# Designing a minibinder against an AsnC/Lrp ligand-binding domain protein

The target is the transcription regulator AsnC/Lrp ligand binding domain-containing protein from Candidatus Verstraetearchaeota.

Target sequence: MVFTAYVLGVCQIGKEREVLEKCLGIKGVVEGTVVFGEYDIIVKIQTTDVKELSKRVEEIRRIEGLLRSATLISI

Starting binder sequence: EDDDVFYADNGNGRIRLLLKASSPEDAEAAARELRKALEDISEELGKEYRSRISFAYAEDGSVYVILEAEAV

Computed backbone of the complex, before any changes:
Amino acid sequence: MVFTAYVLGVCQIGKEREVLEKCLGIKGVVEGTVVFGEYDIIVKIQTTDVKELSKRVEEIRRIEGLLRSATLISI
Amino acid sequence: EDDDVFYADNGNGRIRLLLKASSPEDAEAAARELRKALEDISEELGKEYRSRISFAYAEDGSVYVILEAEAV
């Protein structure tokens, strides 16, 4: 069973790609990109365990330069 | 995978829906899908929502369509 989520992030100005690179280094992050719009980055996470999903999201939230985020889970 | 609707409910009457469109040409259809999903959620929960749609444009040409809704 695979659990999939998106994390939408707002980054400190000028740190968008640095934050994205750190996200992409976290296990379970399968996609990520800088976007133009209300958010600065979007990353996709896939795990086989809901506890692991939560752990990876918390690792992302601790990245320096990520000012705020929202996590969305597939329905 | 591009057809999956993603959801967050913060418990304060606000929800977010997301759908990835492969191109800007598909973004309108994605927006319609999100509004329909909100209608289904509204019916299921017995709540009316005020919503807005925004777009996040990626370098590869994908558009993430985001609906943010607040219960009224």

All structures and changes in binding described here are computed predictions, not measurements.

## 1. F55Y

Q: F55, on strand 3 of the starting binder, only grazes the target's loop residues F36 and G37. What does F55Y do?

A: Predicted binding is about the same. Tyrosine grazes the same residues, so its hydroxyl appears to have little to work with. The starting design remains the baseline for comparison.

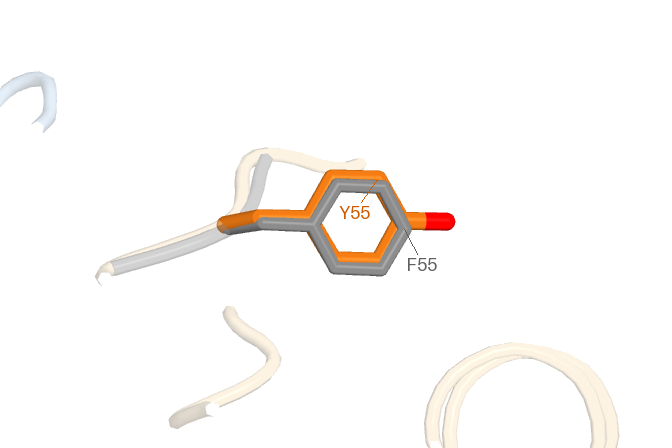
Binder change F55Y, with the old side chain gray and the new one orange; target residues, blue in close-ups, are too distant to be drawn here. Dashes in these pictures mark polar contacts in a single prediction; the text goes by what most predictions agree on, which may be fewer bonds.

## 2. F6R and L18Y

Q: On binder strand 1, F6 nestles against target T4, A5, Y6, L72, I73 and S74. On strand 2, L18 meets target Y6 and L8. How do F6R and L18Y fare together?

A: The calculation strongly disfavors them and cannot place the binder reliably. A charge and a bulkier ring probably fit this largely nonpolar surface poorly, though their effects cannot be separated.

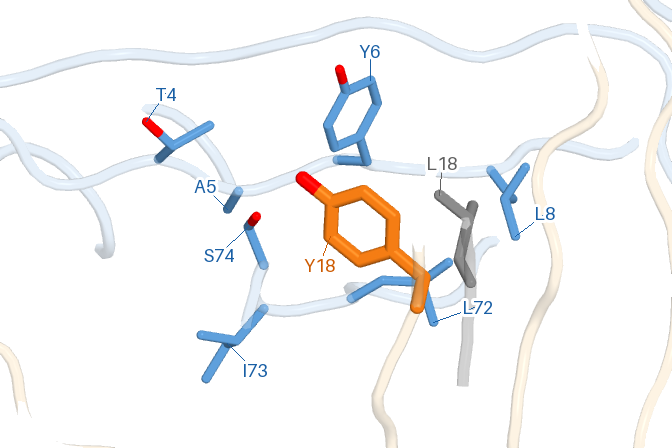
Binder change L18Y, with target residues including Y6, L8 and L72.

## 3. L18A and E68D

Q: Binder L18 rests on target Y6 and L8, while E68, on strand 4, hydrogen-bonds to target Y39 near the like charge of target E38. What if L18A and E68D shorten both?

A: The variant is a much poorer predicted binder, with no dependable bound arrangement. Alanine may leave a hydrophobic gap, and aspartate may fall short of Y39 while keeping the negative charge.

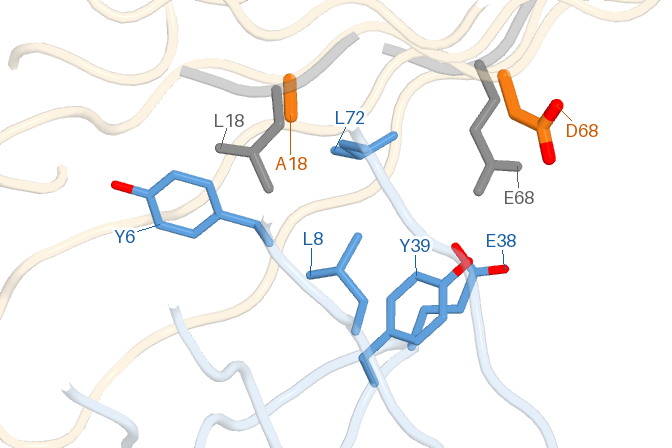
Binder changes L18A and E68D, with target Y6, L8, E38, Y39 and L72.

## 4. A8I and L17W

Q: Binder A8, on strand 1, sits against target L72, which binder L17, on strand 2, only brushes. What follows from A8I with L17W?

A: The pair is predicted to impair binding severely. The model is too uncertain to show new contacts, but the added bulk could crowd L72 or disturb the binder's own fold.

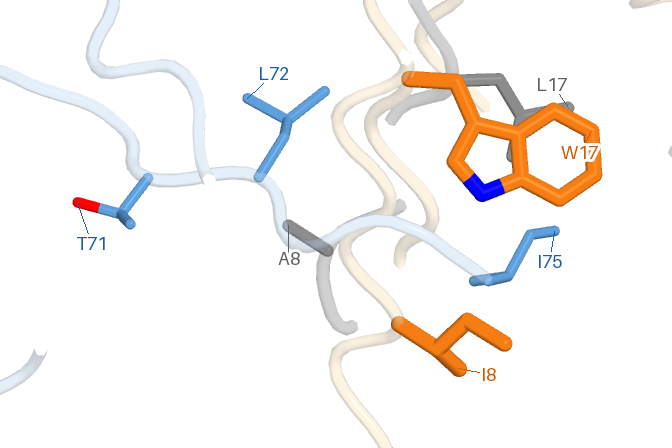
Binder changes A8I and L17W, overlaid on the baseline's pose, with target T71, L72 and I75.

## 5. F6S and E59Y

Q: Binder F6 spans target residues 4–6 and 72–74, and the binder's loop residue E59 forms a salt bridge with R17 on a target helix. How does the calculation treat F6S with E59Y?

A: It strongly disfavors them. Serine reaches only target S74, and Y59 trades the salt bridge for contact with target V34 and F36. Binder L18 gains contact with target L72, but binder A8 loses it, and binder V5 loses its backbone hydrogen bond and packing with target I75. Removing the ring probably loosens strand 1 and the adjoining loop, and the missing salt bridge may add to the cost.

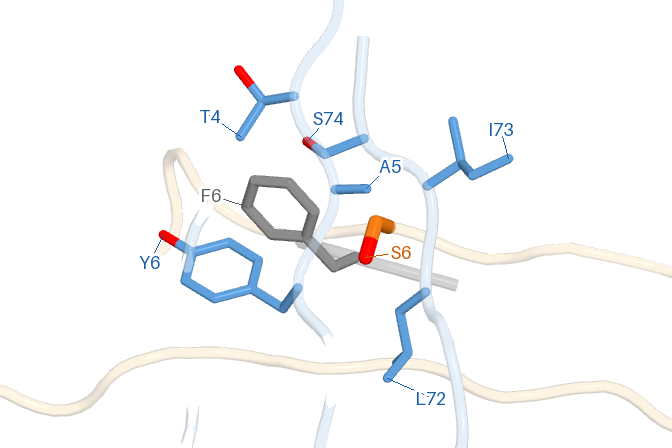
Binder change F6S, with target T4, A5, Y6, L72, I73 and S74.

## 6. L17V and A58M

Q: Binder L17 skims target L72, and A58, on binder strand 3, lies just within reach of target T33, V34 and V35. What is the effect of L17V with A58M?

A: A far poorer predicted binder results, and its position on the target is uncertain. Methionine may lack room, or valine may alter the binder's internal packing. The light original contacts do not explain so large a loss.

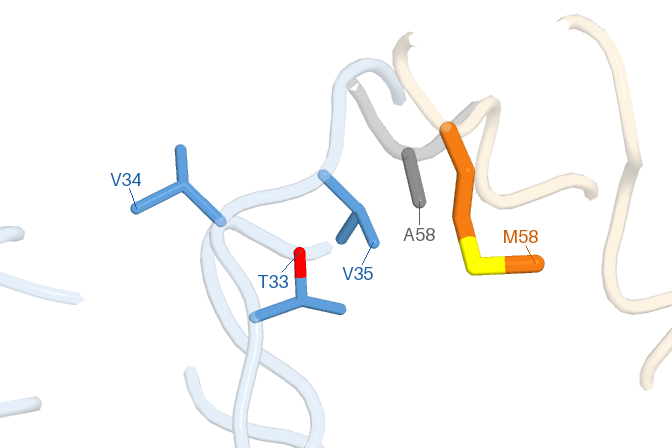
Binder change A58M, with target T33, V34 and V35.

## 7. F6K

Q: The ring of binder F6 lies across two target strands, including Y6 and L72. What does F6K do on its own?

A: It is predicted to impair binding. Lysine keeps only the contact with target S74. Binder L18 picks up target L72, but binder V5 lets go of target I75, and binder R16 loses its hydrogen bond to target Y39. A flexible, charged chain seems unable to replace a broad hydrophobic ring here.

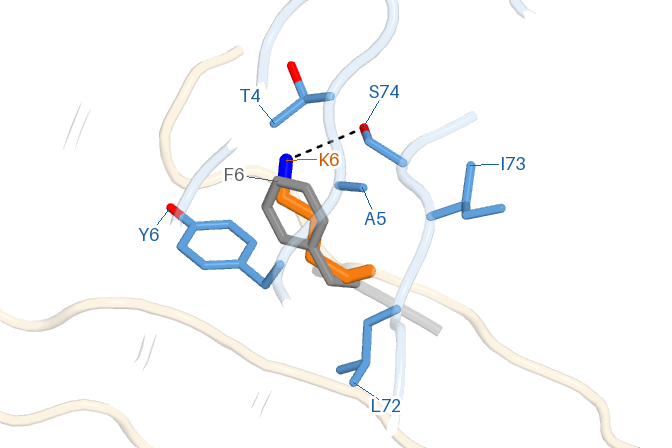
Binder change F6K, with target T4, A5, Y6, L72, I73 and S74.

## 8. L17I and E59R

Q: Binder L17 makes glancing contact with target L72, and binder E59 pairs with target R17. What happens with L17I and E59R?

A: The variant is heavily disfavored by the calculation, and no trustworthy complex emerges. Repulsion between the new arginine and R17 is a plausible cause, although the branched isoleucine could contribute.

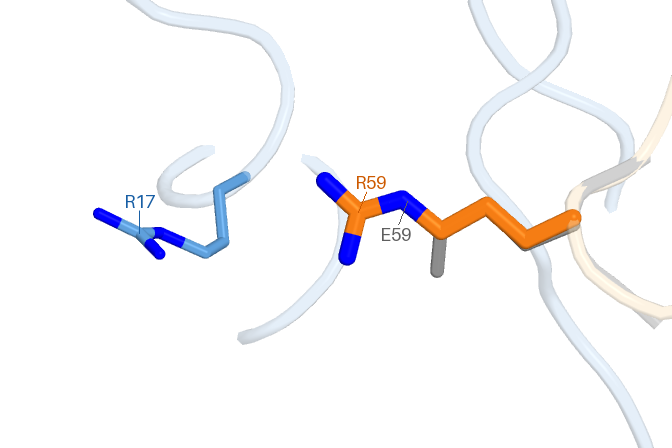
Binder change E59R, with target R17.

## 9. Y57M

Q: Y57, on binder strand 3, leans on target F36, and their backbones share a hydrogen bond. How does Y57M compare?

A: It is a poorer predicted binder. The backbone bond survives, but methionine does not pack against F36, which may account for the loss.

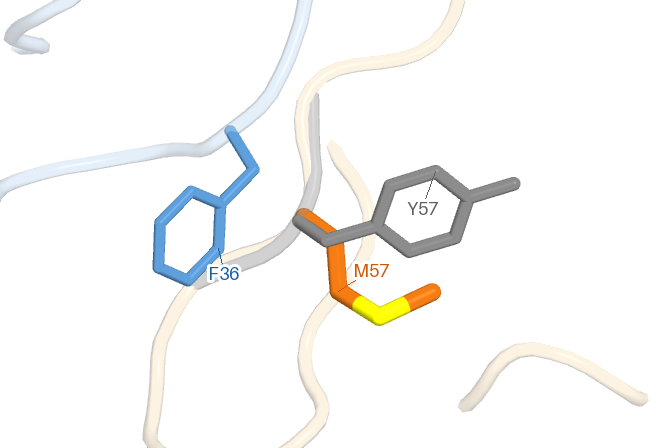
Binder change Y57M, with target F36.

## 10. F6Y and Y57F

Q: Binder F6 covers the patch around target Y6 and L72, while binder Y57 holds target F36 through packing and a backbone bond. What if F6Y adds a hydroxyl and Y57F removes one?

A: The calculation disfavors the pair. The binder's new tyrosine keeps the contacts of F6, while F57 retains the backbone bond but loses the packing. That loss, or the cost of burying a hydroxyl at position 6, could be responsible.

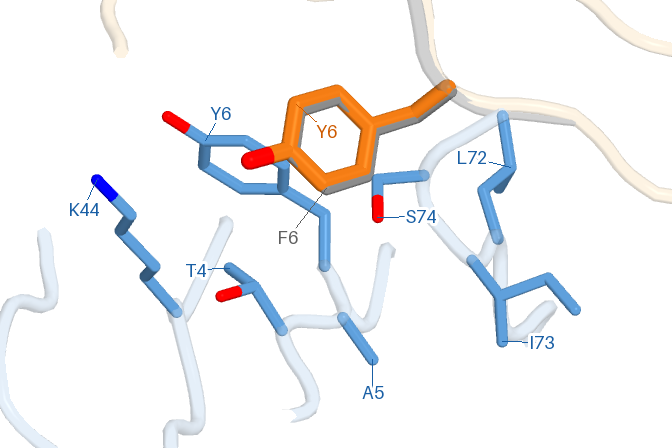
Binder change F6Y, with target residues including Y6, K44, L72 and S74.

## 11. R16L

Q: R16, on binder strand 2, hydrogen-bonds to target Y39 and lies against target A70 and L72. What comes of R16L?

A: The change is predicted to improve binding, and it enters the baseline. Leucine keeps only the contact with L72, so added contacts cannot explain the gain. A compact hydrophobic residue may suit this spot because it avoids the cost of drawing a charge out of water.

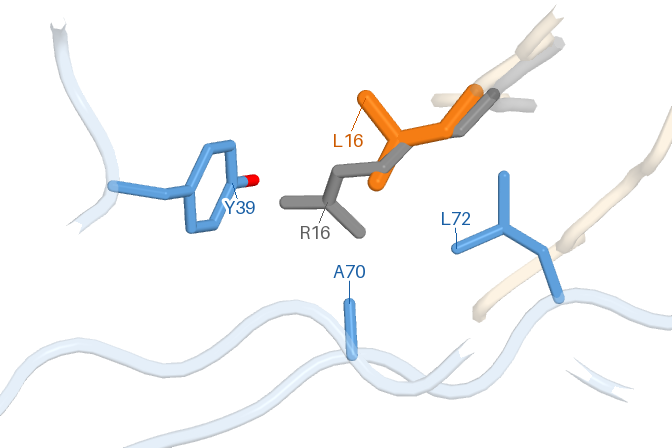
Binder change R16L, with target Y39, A70 and L72.

## 12. D4Y and E59N

Q: In the binder's loops, D4 has no consistent target partner and E59 forms the salt bridge to target R17. How do D4Y and E59N affect the baseline?

A: They are predicted to impair binding greatly, leaving the binder's placement unresolved. Neutral asparagine cannot form the salt bridge, which may explain the result, though D4Y cannot be ruled out.

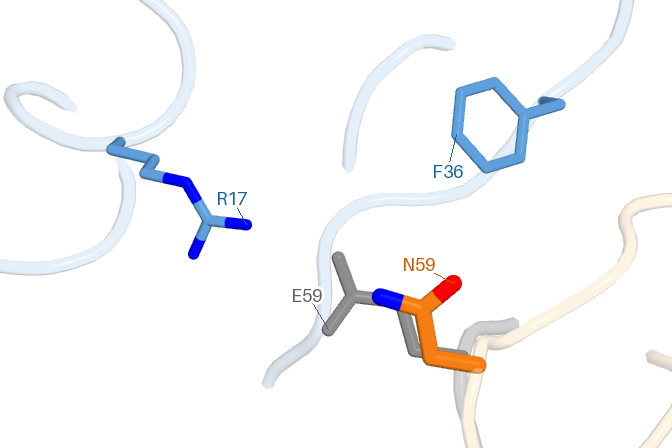
Binder change E59N, with target R17 and F36.

## 13. Y7L and Y64F

Q: Y7, on binder strand 1, makes a backbone hydrogen bond with target I73 and touches target I75. Y64, on binder strand 4, sits among target Y6, V35 and I42. What do Y7L and Y64F do?

A: They give a better predicted binder, and both are carried forward. The new residues keep the same partners, so the contacts leave the gain unexplained. Removing a hydroxyl from the hydrophobic surroundings of position 64 may help, but either change could be responsible.

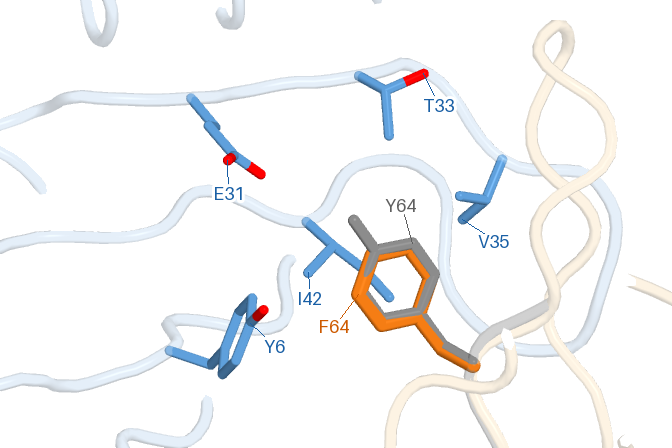
Binder change Y64F, with target Y6, E31, T33, V35 and I42.

## 14. F64V

Q: Binder F64 now occupies the patch formed by target Y6, V35 and I42. How does F64V fare?

A: It is strongly disfavored by the calculation, which finds no convincing way to seat the binder. Valine is hydrophobic but probably too short to fill the space that tyrosine and phenylalanine both cover.

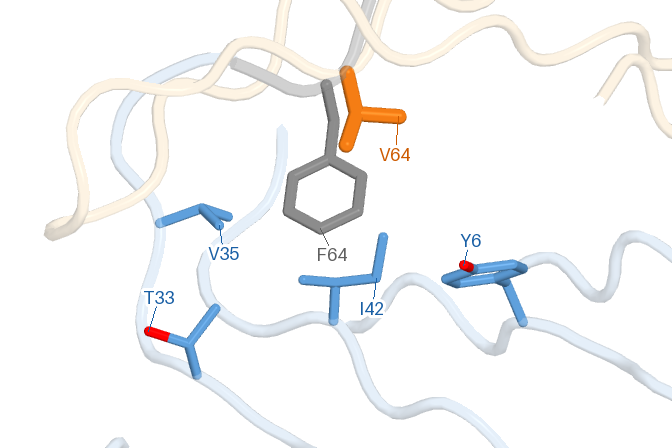
Binder change F64V, with target Y6, T33, V35 and I42.

## 15. A8N and E68K

Q: Binder A8 touches target L72, and binder E68 sits near the similarly negative target E38. What is the result of A8N with E68K?

A: The calculation favors the pair, and both join the baseline. N8 keeps the L72 contact and adds a hydrogen bond to the backbone of target T71. K68 lies against E38 and forms a salt bridge with it. The added hydrogen bond and the switch from repulsion to attraction may both help, though neither is tested alone.

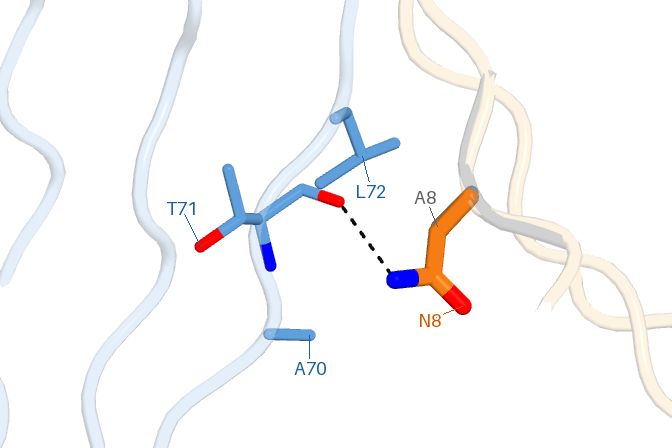
Binder change A8N, with target A70, T71 and L72.

## 16. L16Y and A58Y

Q: Binder L16 rests on target L72, and binder A58 lightly touches target T33, V34 and V35. What if L16Y and A58Y put tyrosine at both positions?

A: Predicted binding falls sharply, and the new contacts cannot be read with confidence. One or both rings may be too large. Crowding at position 58 would also fit the variant containing A58M.

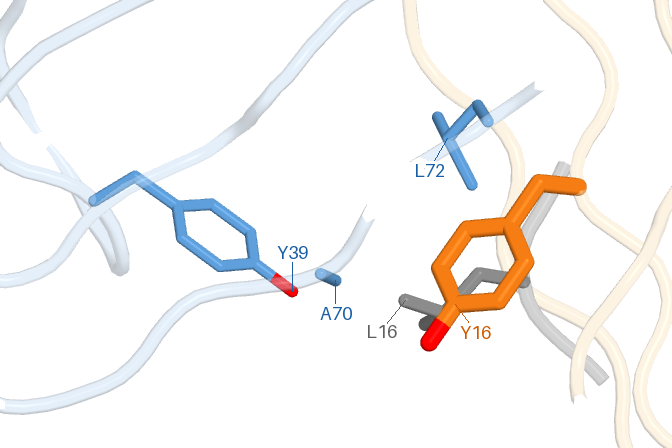
Binder change L16Y, with target Y39, A70 and L72.

## 17. L18T and Y57M

Q: Binder L18 contacts target Y6 and L8, while in this baseline binder Y57 makes just its backbone bond with target F36. How do L18T and Y57M perform?

A: The variant is a much poorer predicted binder, with no well-defined position on the target. Y57M alone is disfavored in variant 9, and the smaller, polar threonine probably adds a loss of hydrophobic packing.

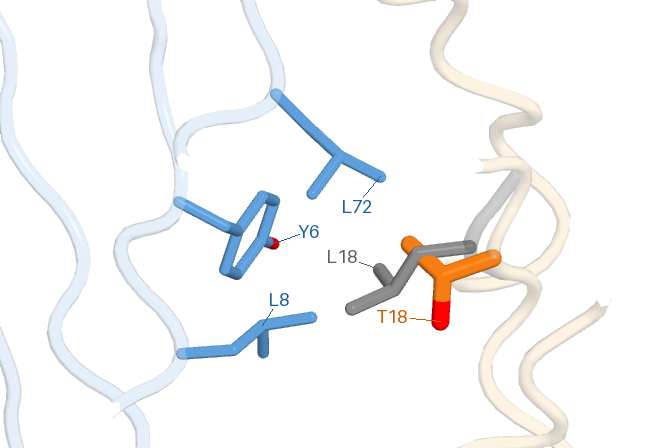
Binder change L18T, with target Y6, L8 and L72.

## 18. F55Y and Y57P

Q: Binder F55 grazes target F36, G37 and E38, and binder Y57 bonds to the backbone of F36. What follows from F55Y with Y57P?

A: Predicted binding is essentially unchanged, and the baseline stays. Y55 brushes only F36. P57 packs against F36 and keeps the backbone bond, presumably through its carbonyl, since proline has no amide hydrogen. Binder L16 loses contact with target L72, and binder S54 loses its hydrogen bond to target E38, so gains and losses may cancel.

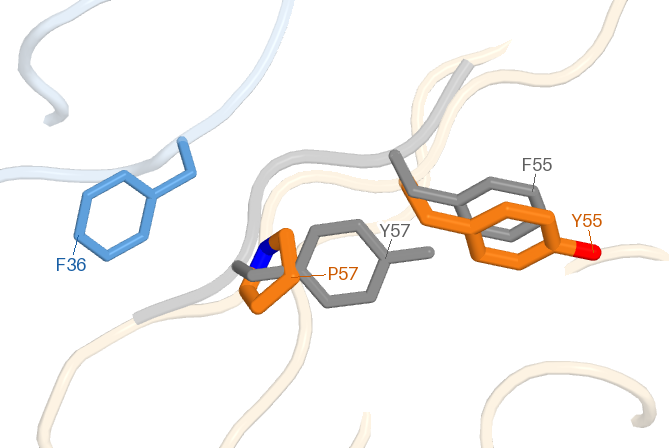
Binder changes Y57P and F55Y, with target F36.

## 19. F55Y

Q: Binder F55 still lies at the fringe of target F36, G37 and E38. What does F55Y alone do in this baseline?

A: The calculation shows no clear preference, so F55 is kept. Tyrosine makes the same faint contacts, suggesting again that the hydroxyl finds no useful partner.

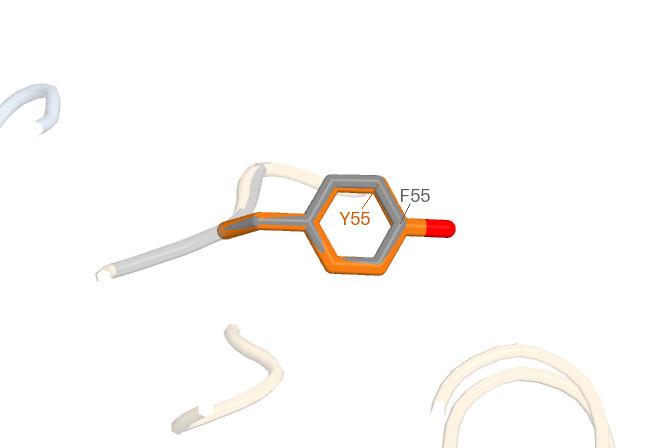
Binder change F55Y, with no target residue near enough to be drawn.

## What the predictions favor

The best design carries R16L, Y7L, Y64F, A8N and E68K. It is a far better predicted binder than the starting design, and its interface is modelled with confidence.

Final binder sequence: EDDDVFLNDNGNGRILLLLKASSPEDAEAAARELRKALEDISEELGKEYRSRISFAYAEDGSVFVILKAEAV

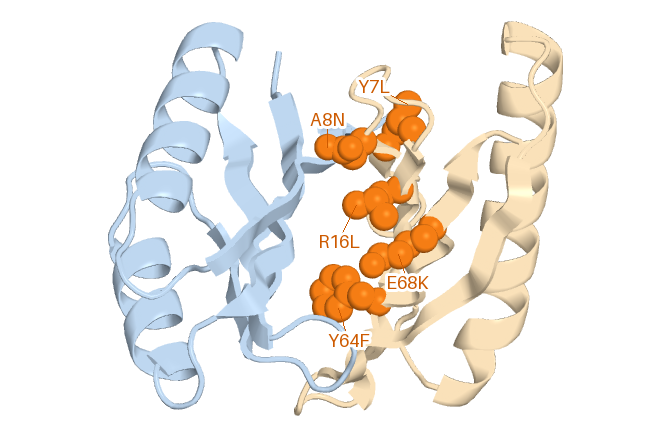
The whole final complex, with the target pale blue, the binder pale orange and the side chains that differ from the start as orange spheres.

The predictions favor a hydrophobic binder face against the target's strands. Binder F6 covers the patch around target Y6 and L72, and binder F64 meets target Y6, V35 and I42. Medium-sized aliphatic residues complete the face, with L16 on target L72, L18 on target Y6 and L8, and the untested I66 on target L8 and Y39.

Backbone hydrogen bonds hold the modelled edges, joining binder V5, L7 and Y57 to target I75, I73 and F36, respectively, while binder N8 reaches the backbone of target T71. The favored charges complement the target, with binder E59 facing target R17 and binder K68 facing target E38. Binder E1, K20 and R52, never varied, add salt bridges to target K44, E31 and E38.

The predictions argue against lysine at binder position 6, valine at 64 and methionine at 57. Less certainly, because the changes come in pairs, they discourage other replacements of F6, replacing L18, removing the negative charge at 59 and adding bulk at 58. Position 55 accepts phenylalanine or tyrosine about equally.